An antibody Fv against ribosomal protein bL12

The target was the large ribosomal subunit protein bL12 of Buchnera aphidicola subsp. Acyrthosiphon pisum. Its site consisted mostly of helical surface, together with a short loop and one strand residue.

Target sequence: MSITKEQILEAISEMSVMNVVDLITAMEEKFGVSASMSINSNNHNEKDLREEKTEFDIFLKVIGPNKVSVIKTVRSATGLGLKEAKDLVESAPTVLKENISKEDAESLKKTLEDVGAEIEIK

Starting Fv: VH: QVQLVQSGAEVKKPGASVKVSCKAFGYTFKGHAIHWVRQAPGQGLEWVGWIAPLTSDTNYAQKFQGRVTMTRDTSISTAYMELSRLRSDDTAVYYCARESYDDFSLGIWGQGTMVTVSS VL: DIQMTQSPSSVSASVGDRVTIACRASESVEDVLNWYQQRPGKAPQLLIYAADNLQSGVPSRFSGSGSGTDFTLTINSLQPEDFATYYCQQAFSALVTFGGGTKLEIK

Computed backbone of the complex, before any changes:
């Protein structure tokens, strides 16, 4: 039977510090690794584990001539309410979405440009 | 032509989870939000939530926060609703519906999926 | 959340009658108000969108009016197939809400 990562994390979170130290020692023996590792070396770089190409922002530079259509597009594409989408668009120039995939960013950009907005993918 | 076809009826025990699917035909799935609406026997319509088209952002009714997850797989034109920690008062017909881009109305509805929660 | 209050909760009427159903929002939803018909055992069907626009294929005896907080669905010459439950729904907020429904029974 396999144990999931989440089950392991839950079990460890309930352990005392001394029990965690003992677990680390046991893991060192089982896997043949050094127990003297620097905690700093493993997880300071969580950003390095992320896919660089999945972090794009959509920036609305200019609303264009069709403000109502831009507002509807922002609402339908982002999960905002119509009021919130209106407020966001009227605050242009502004970021519309952060940390989305390249595919989603290009799709949203095309949709907004089709209604006359000027969009920048950053 | 344009239609939403949902997965079949489910019977679950309290504490379990259910995942209902909603497969789209005859239109460009990626461009339209999908809403989920439920109806307990003899009761009115109750909005559960929706999933935005291009970004898959979700909004859920407050009573379902923490228990519902809506997802989609655009490669097979299918939306999903998963409801966890089921209770007897979750017994209902669950509908998916497609949102119109221009007016935010729900013009296309699935046939409904009966979920029965009983001990 | 925007509360949607429908009245009446039920109505009995005869074929040929004019029936009016009211829907009130707890705060303005502008014109982002839709009406649905649900026949017994069926999924809901869109009747009216954006307060007063008839969905394609809906008979002209149906009409909608209102804006802001007060909305009305009217059936001008009730037919036997209009026996159903009617719901209003606002989509102005990110948190969508339905009215409680109005059951129309034909005498």
């Amino acid at each position: 039977m396999s144990i999931t990562k989440e089950q392991i994390l839950e079990a460890i979170s309930e352990m005392s510090v001394m029990n965690v130290v003992d677990l680390i020692t046991a893991m060192e023996e089982k896997f043949g690794v050094s127990a003297s590792m620097s905690i700093n070396s493993n997880n300071h770089n969580e950003k390095d584990l992320r896919e660089e190409k999945t972090e794009f922002d959509i920036f609305l530079k200019v609303i264009g001539p069709n403000k109502v259509s831009v507002i509807k597009t922002v609402r339908s594409a982002t999960g905002l309410g119509l009021k919130e989408a209106k407020d966001l668009v009227e605050s242009a120039p502004t970021v519309l979405k952060e940390n989305i995939s390249k595919e989603d960013a290009e799709s949203l950009k095309k949709t907004l440009e089709d209604v006359g907005a000027e969009i920048e993918i950053k | 032509q344009v239609q939403l076809v949902q997965s079949g009826a489910e019977v679950k025990k309290p504490g379990a989870s259910v995942k209902v699917s909603c497969k789209a035909f005859g239109y460009t799935f990626k461009g339209h939000a999908i809403h989920w609406v439920r109806q307990a026997p003899g009761q009115g319509l109750e909005w559960v939530g929706w999933i935005a088209p291009l970004t898959s952002d979700t909004n859920y009714a407050q009573k379902f926060q923490g228990r519902v997850t809506m997802t989609r797989d655009t490669s097979i034109s299918t939306a999903y609703m998963e409801l966890s920690r089921l209770r007897s008062d979750d017994t209902a017909v669950y509908y998916c519906a497609r949102e119109s881009y221009d007016d935010f109305s729900l013009g296309i509805w699935g046939q409904g999926t009966m979920v029965t929660v009983s001990s | 959340d925007i509360q949607m209050t429908q009245s009446p909760s039920s109505v009995s009427a005869s074929v040929g009658d004019r029936v009016t159903i009211a829907c009130r929002a707890s705060e303005s939803v502008e014109d982002v108000l839709n009406w649905y018909q649900q026949r017994p055992g069926k999924a809901p069907q869109l009747l009216i969108y954006a307060a007063d626009n008839l969905q394609s294929g809906v008979p002209s005896r149906f009409s909608g009016s209102g804006s802001g907080t007060d909305f009305t669905l009217t059936i001008n010459s009730l037919q036997p197939e209009d026996f159903a439950t009617y719901y209003c729904q606002q989509a102005f907020s990110a948190l969508v809400t339905f009215g409680g429904g109005t059951k129309l029974e034909i005498k």

All structures and binding effects described here came from a prediction model rather than a laboratory test. Binder residues are marked HC (heavy chain) or LC (light chain), and numbering is sequential along each chain.

At the start, CDR-H2 lay across target residues R75 to G79. HC E99 and HC D57 formed salt bridges with target R75 and K97, respectively, while HC F104 and LC F92 both rested against target L82.

In the first step, the HC K30S/A52Q variant ranked lower for predicted binding than the starting baseline. HC S30, in CDR-H1, gave up a salt bridge to target E103. In CDR-H2, HC Q52 traded packing on target T78 for contact with S76 and a hydrogen bond to the R75 backbone, and neighbouring HC P53 lost its hold on target S76 and A77. The larger glutamine may have crowded the loop.

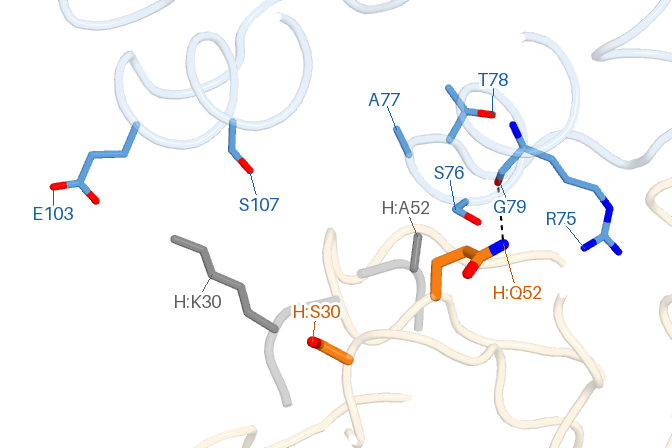
HC K30S/A52Q near target R75 to G79, E103 and S107, with old side chains gray, new ones orange and target residues blue. Throughout, dashed lines are the polar contacts of just the one model drawn; the description keeps to bonds found in a majority of the models.

With HC L54I/Y101V, the binder likely ranked above the baseline, and both edits were kept. HC I54, in CDR-H2, still lay against target S107 and L108 but exchanged A77 for D104. In CDR-H3, the tyrosine had hydrogen-bonded to target T73 and packed against T73, S76 and T111, whereas valine only grazed K72 and S76. The branched isoleucine may have suited the helix face, although the contacts did not explain the gain.

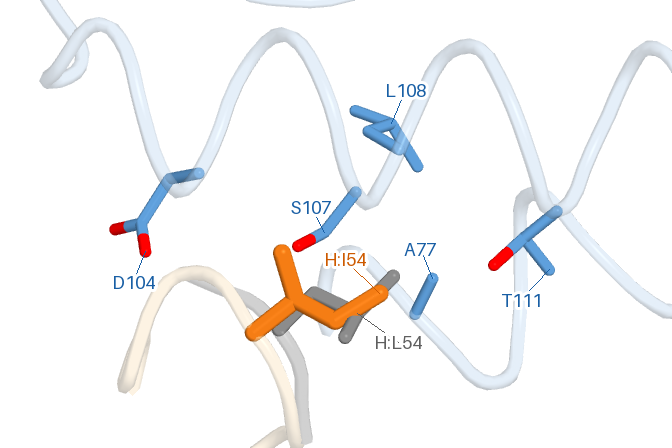
HC L54I with target A77, D104, S107, L108 and T111.

The predicted interface for HC F104W with LC A94M was worse than that of the new baseline. HC W104, in CDR-H3, retained packing on target K72, R75 and L82 and added a hydrogen bond to S76. LC M94, in CDR-L3, reached target L80 and E84, where alanine had only skimmed the loop. Meanwhile HC I54 lost target D104 and S107, suggesting that added bulk on one side disturbed the fit on the other.

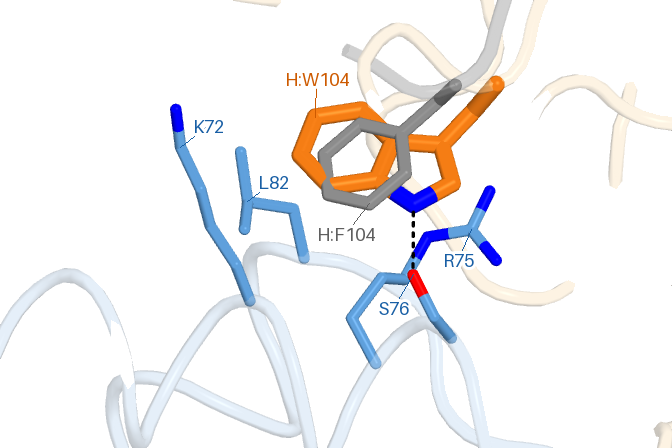
HC F104W with target K72, R75, S76 and L82.

HC I54R/F104E was likely a large setback. HC R54 hydrogen-bonded to target S107 but no longer covered L108, and HC E104 kept only target R75, losing K72 and L82. Although both new charges complemented nearby target residues, each edit uncovered a leucine, and the lost nonpolar packing probably mattered more.

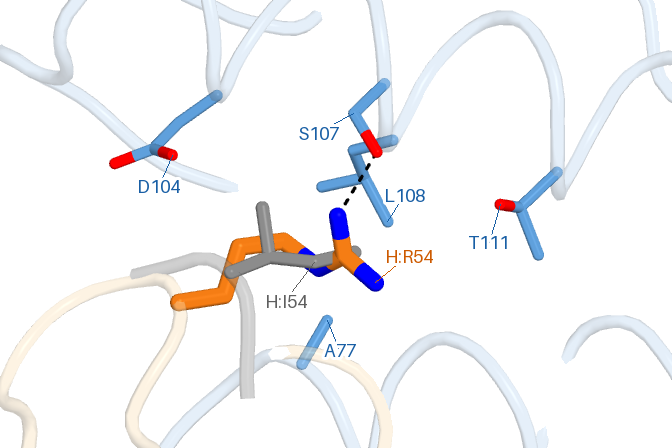
HC I54R with target A77, D104, S107, L108 and T111.

HC I54V with LC A91S was expected to lower affinity. HC V54, one carbon smaller, gained target A77 but lost S107, so its shorter reach may have been a cost. LC S91, in CDR-L3, made the same backbone hydrogen bond to target R75 as alanine had.

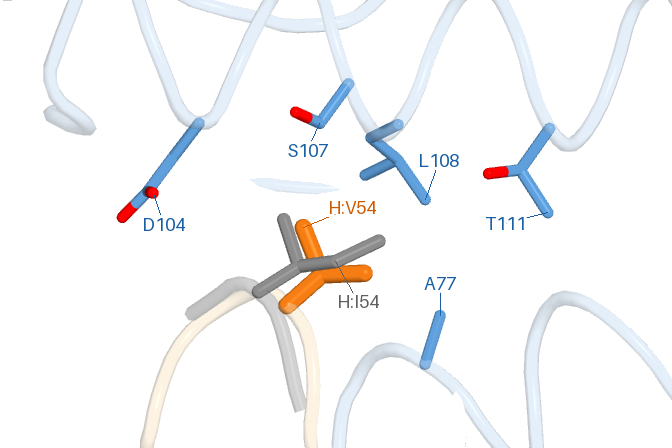
HC I54V with target A77, D104, S107, L108 and T111.

Benchmarked against the baseline, HC E99D with LC A94Y ranked far lower for predicted binding. HC D99, in CDR-H3, preserved the salt bridge to target R75 but lost the hydrogen bond to S76, plausibly because aspartate is shorter. LC Y94 set a large ring against target L80, where alanine had made little contact. Either edit could have been responsible.

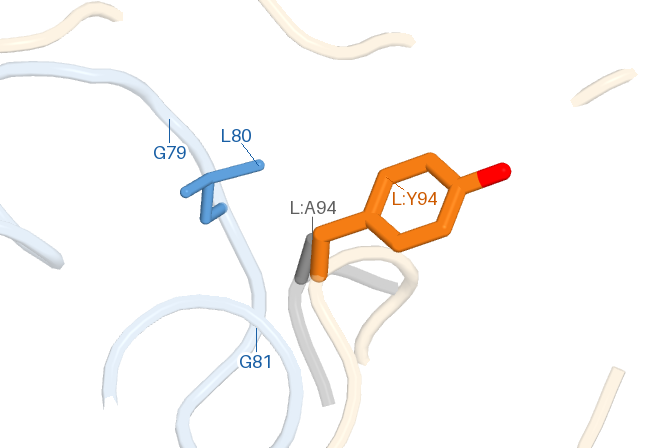
LC A94Y with target G79, L80 and G81.

With HC G107D and LC A91S, the binder likely ranked alongside the baseline, which was retained. HC position 107, in CDR-H3, had no stable target contact before or after, and the backbone bond from LC position 91 to target R75 persisted. HC K30 lost its links to target E103 and S107 without evident penalty.

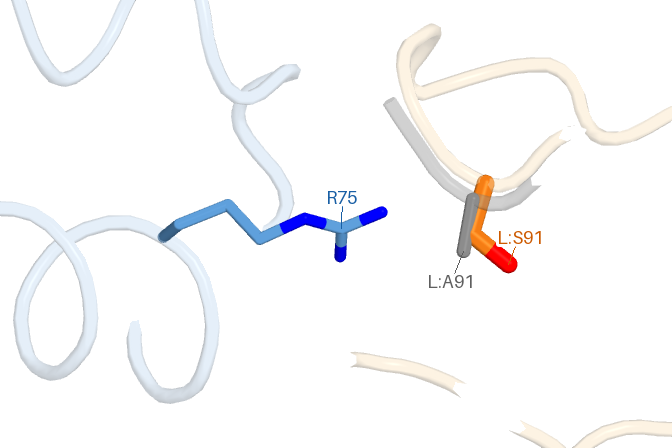
LC A91S with target R75.

For HC A52E/N59T, the predicted interface was far worse than the baseline's. Before this step, HC A52 had packed against target T78, and HC N59, also in CDR-H2, had hydrogen-bonded to the target G79 backbone. The variant could not be placed reliably, so its contacts were unknown. Burying a charge at the first position or shortening the side chain at the second could have been costly.

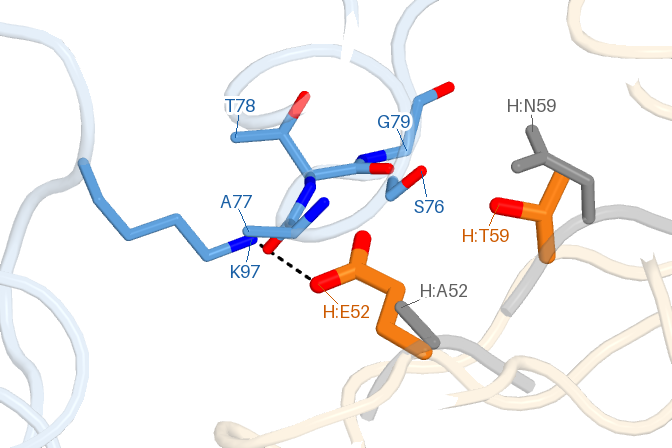
HC A52E/N59T with target S76 to G79 and K97.

HC K30I/E99G was likely a setback. HC I30 merely brushed target S107, where lysine had bonded to both E103 and S107. HC G99 lost the salt bridge to target R75 and the hydrogen bond to S76. Leaving that central arginine without its acidic partner was a plausible cause.

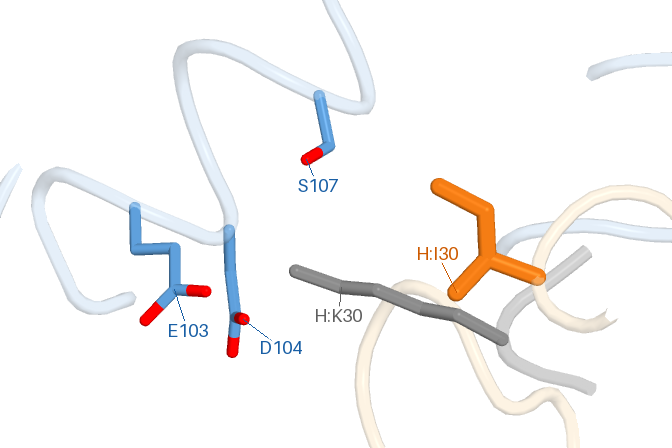
HC K30I with target E103, D104 and S107.

LC E30D/A91S was expected to leave affinity about the same, and the baseline stood. In CDR-L1, LC E30 had only grazed target L82, so little was lost when aspartate made no lasting contact. LC S91 again kept the backbone bond to target R75.

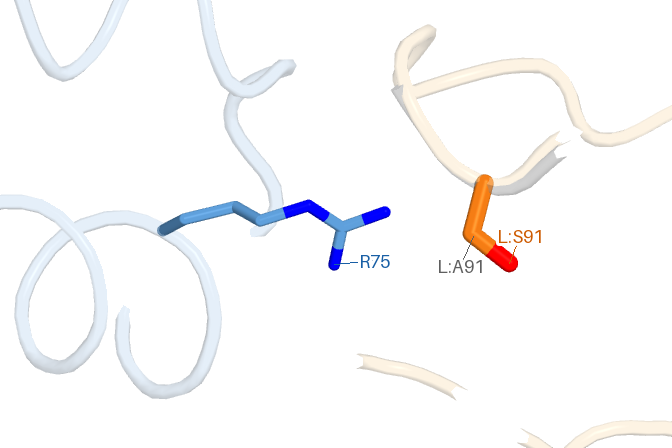
LC A91S beside target R75.

Compared with the baseline, HC A33G with LC A91S ranked higher for predicted binding, and both edits were carried forward. HC position 33, in CDR-H1, made no stable target contact as either residue, and LC S91 bonded to target R75 as before. The contacts did not account for the gain, though glycine might have let the adjacent loops settle differently.

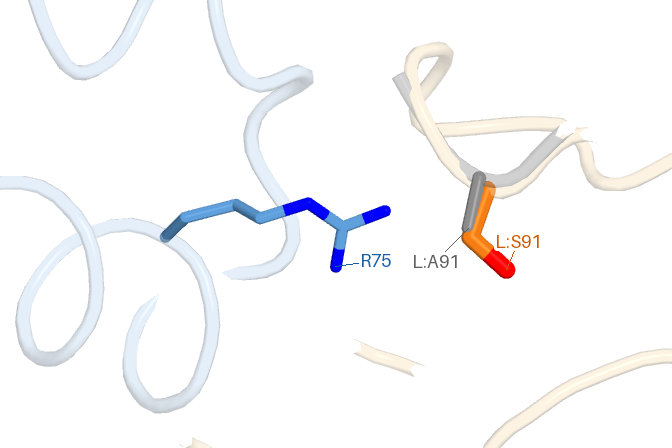
LC A91S and target R75.

With HC P53A and LC V32D, the binder likely ranked above the baseline and replaced it. HC P53 had packed against target S76 and A77, whereas alanine made a backbone-to-backbone hydrogen bond with S76, and HC I54 gained another with target A77. Proline lacks an amide hydrogen, so replacing it probably allowed CDR-H2 to pair with the target's main chain. LC position 32, in CDR-L1, remained in faint contact with target L82.

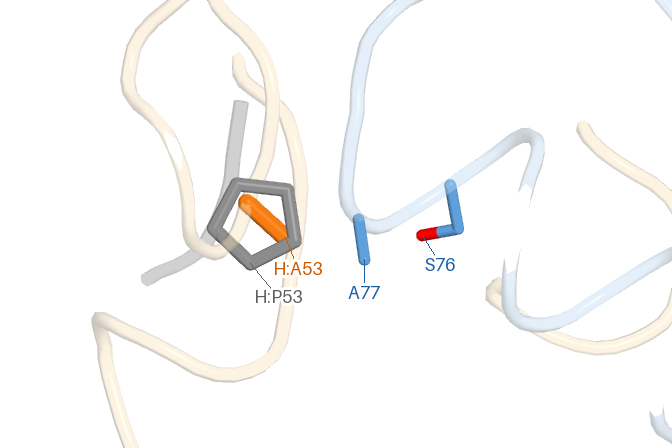
HC P53A with target S76 and A77.

The predicted interface for HC K30I with the reversion LC D32V was slightly better, and this variant became the baseline. HC I30 gave up salt bridges to target E103 and D104 for a light touch on S107, while LC V32 still only skimmed target L82. Elsewhere, HC W50 regained packing on target R75 and S76, and HC E99 its bond to S76. The peripheral salt bridges appeared dispensable, as solvent-exposed ion pairs often are.

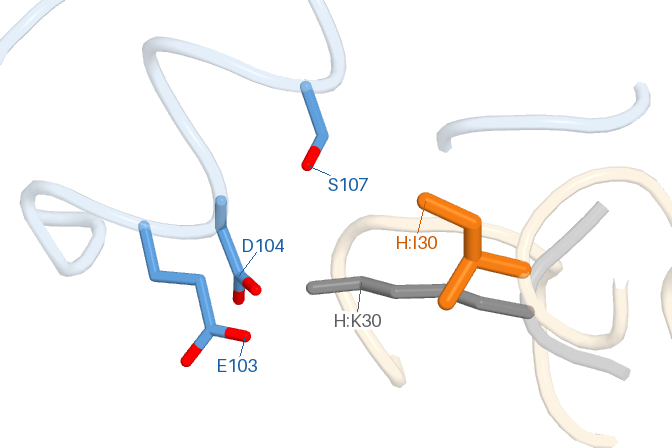
HC K30I beside target E103, D104 and S107.

HC A52L/V101S was likely a large setback. HC L52 spread from target T78 onto S76 and A77, while HC S101 lost most of valine's contact with target S76. The binder shifted, and the backbone bonds from HC A53 and I54 disappeared, a loss that new LC salt bridges to target K83 and K86 apparently did not offset. Leucine may have wedged CDR-H2 away from the helix.

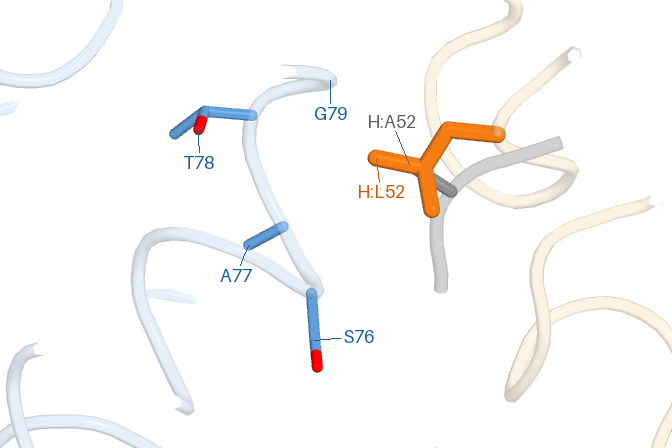
HC A52L with target S76, A77, T78 and G79.

The best design therefore carried HC K30I/A33G/P53A/L54I/Y101V and LC A91S. It ranked far above the start for predicted binding, and its interface was modelled with confidence.

Final Fv: VH: QVQLVQSGAEVKKPGASVKVSCKAFGYTFIGHGIHWVRQAPGQGLEWVGWIAAITSDTNYAQKFQGRVTMTRDTSISTAYMELSRLRSDDTAVYYCARESVDDFSLGIWGQGTMVTVSS VL: DIQMTQSPSSVSASVGDRVTIACRASESVEDVLNWYQQRPGKAPQLLIYAADNLQSGVPSRFSGSGSGTDFTLTINSLQPEDFATYYCQQSFSALVTFGGGTKLEIK

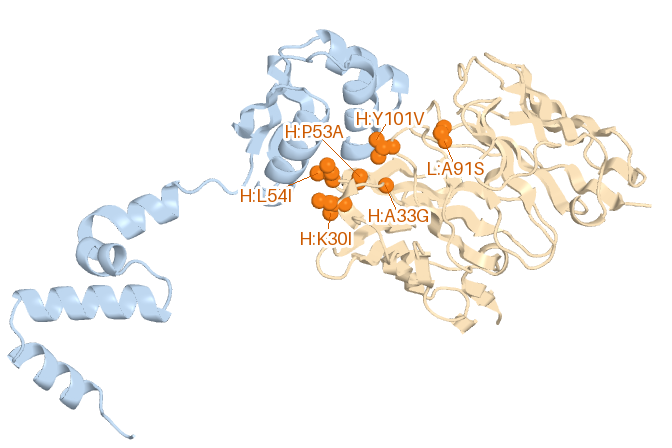
The final complex, with the target pale blue, the binder pale orange and side chains that differ from the start as orange spheres.

Because the edits came in pairs, preferences at single positions remained inferences. The predictions favored a CDR-H2 close enough to bond with the backbone of target S76 and A77, with alanine at HC 52 and 53 and isoleucine at HC 54 reaching target L108. Around target R75 and L82, they favored glutamate at HC 99 and phenylalanine at HC 104, supported by the unedited aromatics HC W50 and LC F92. HC D57 and N59 supplied polar contacts to target K97 and G79, and the best design had small residues at HC 33 and 101. The features to avoid were bulk at HC 52 or LC 94, charge at HC 54 or 104, and a shortened or missing acid at HC 99.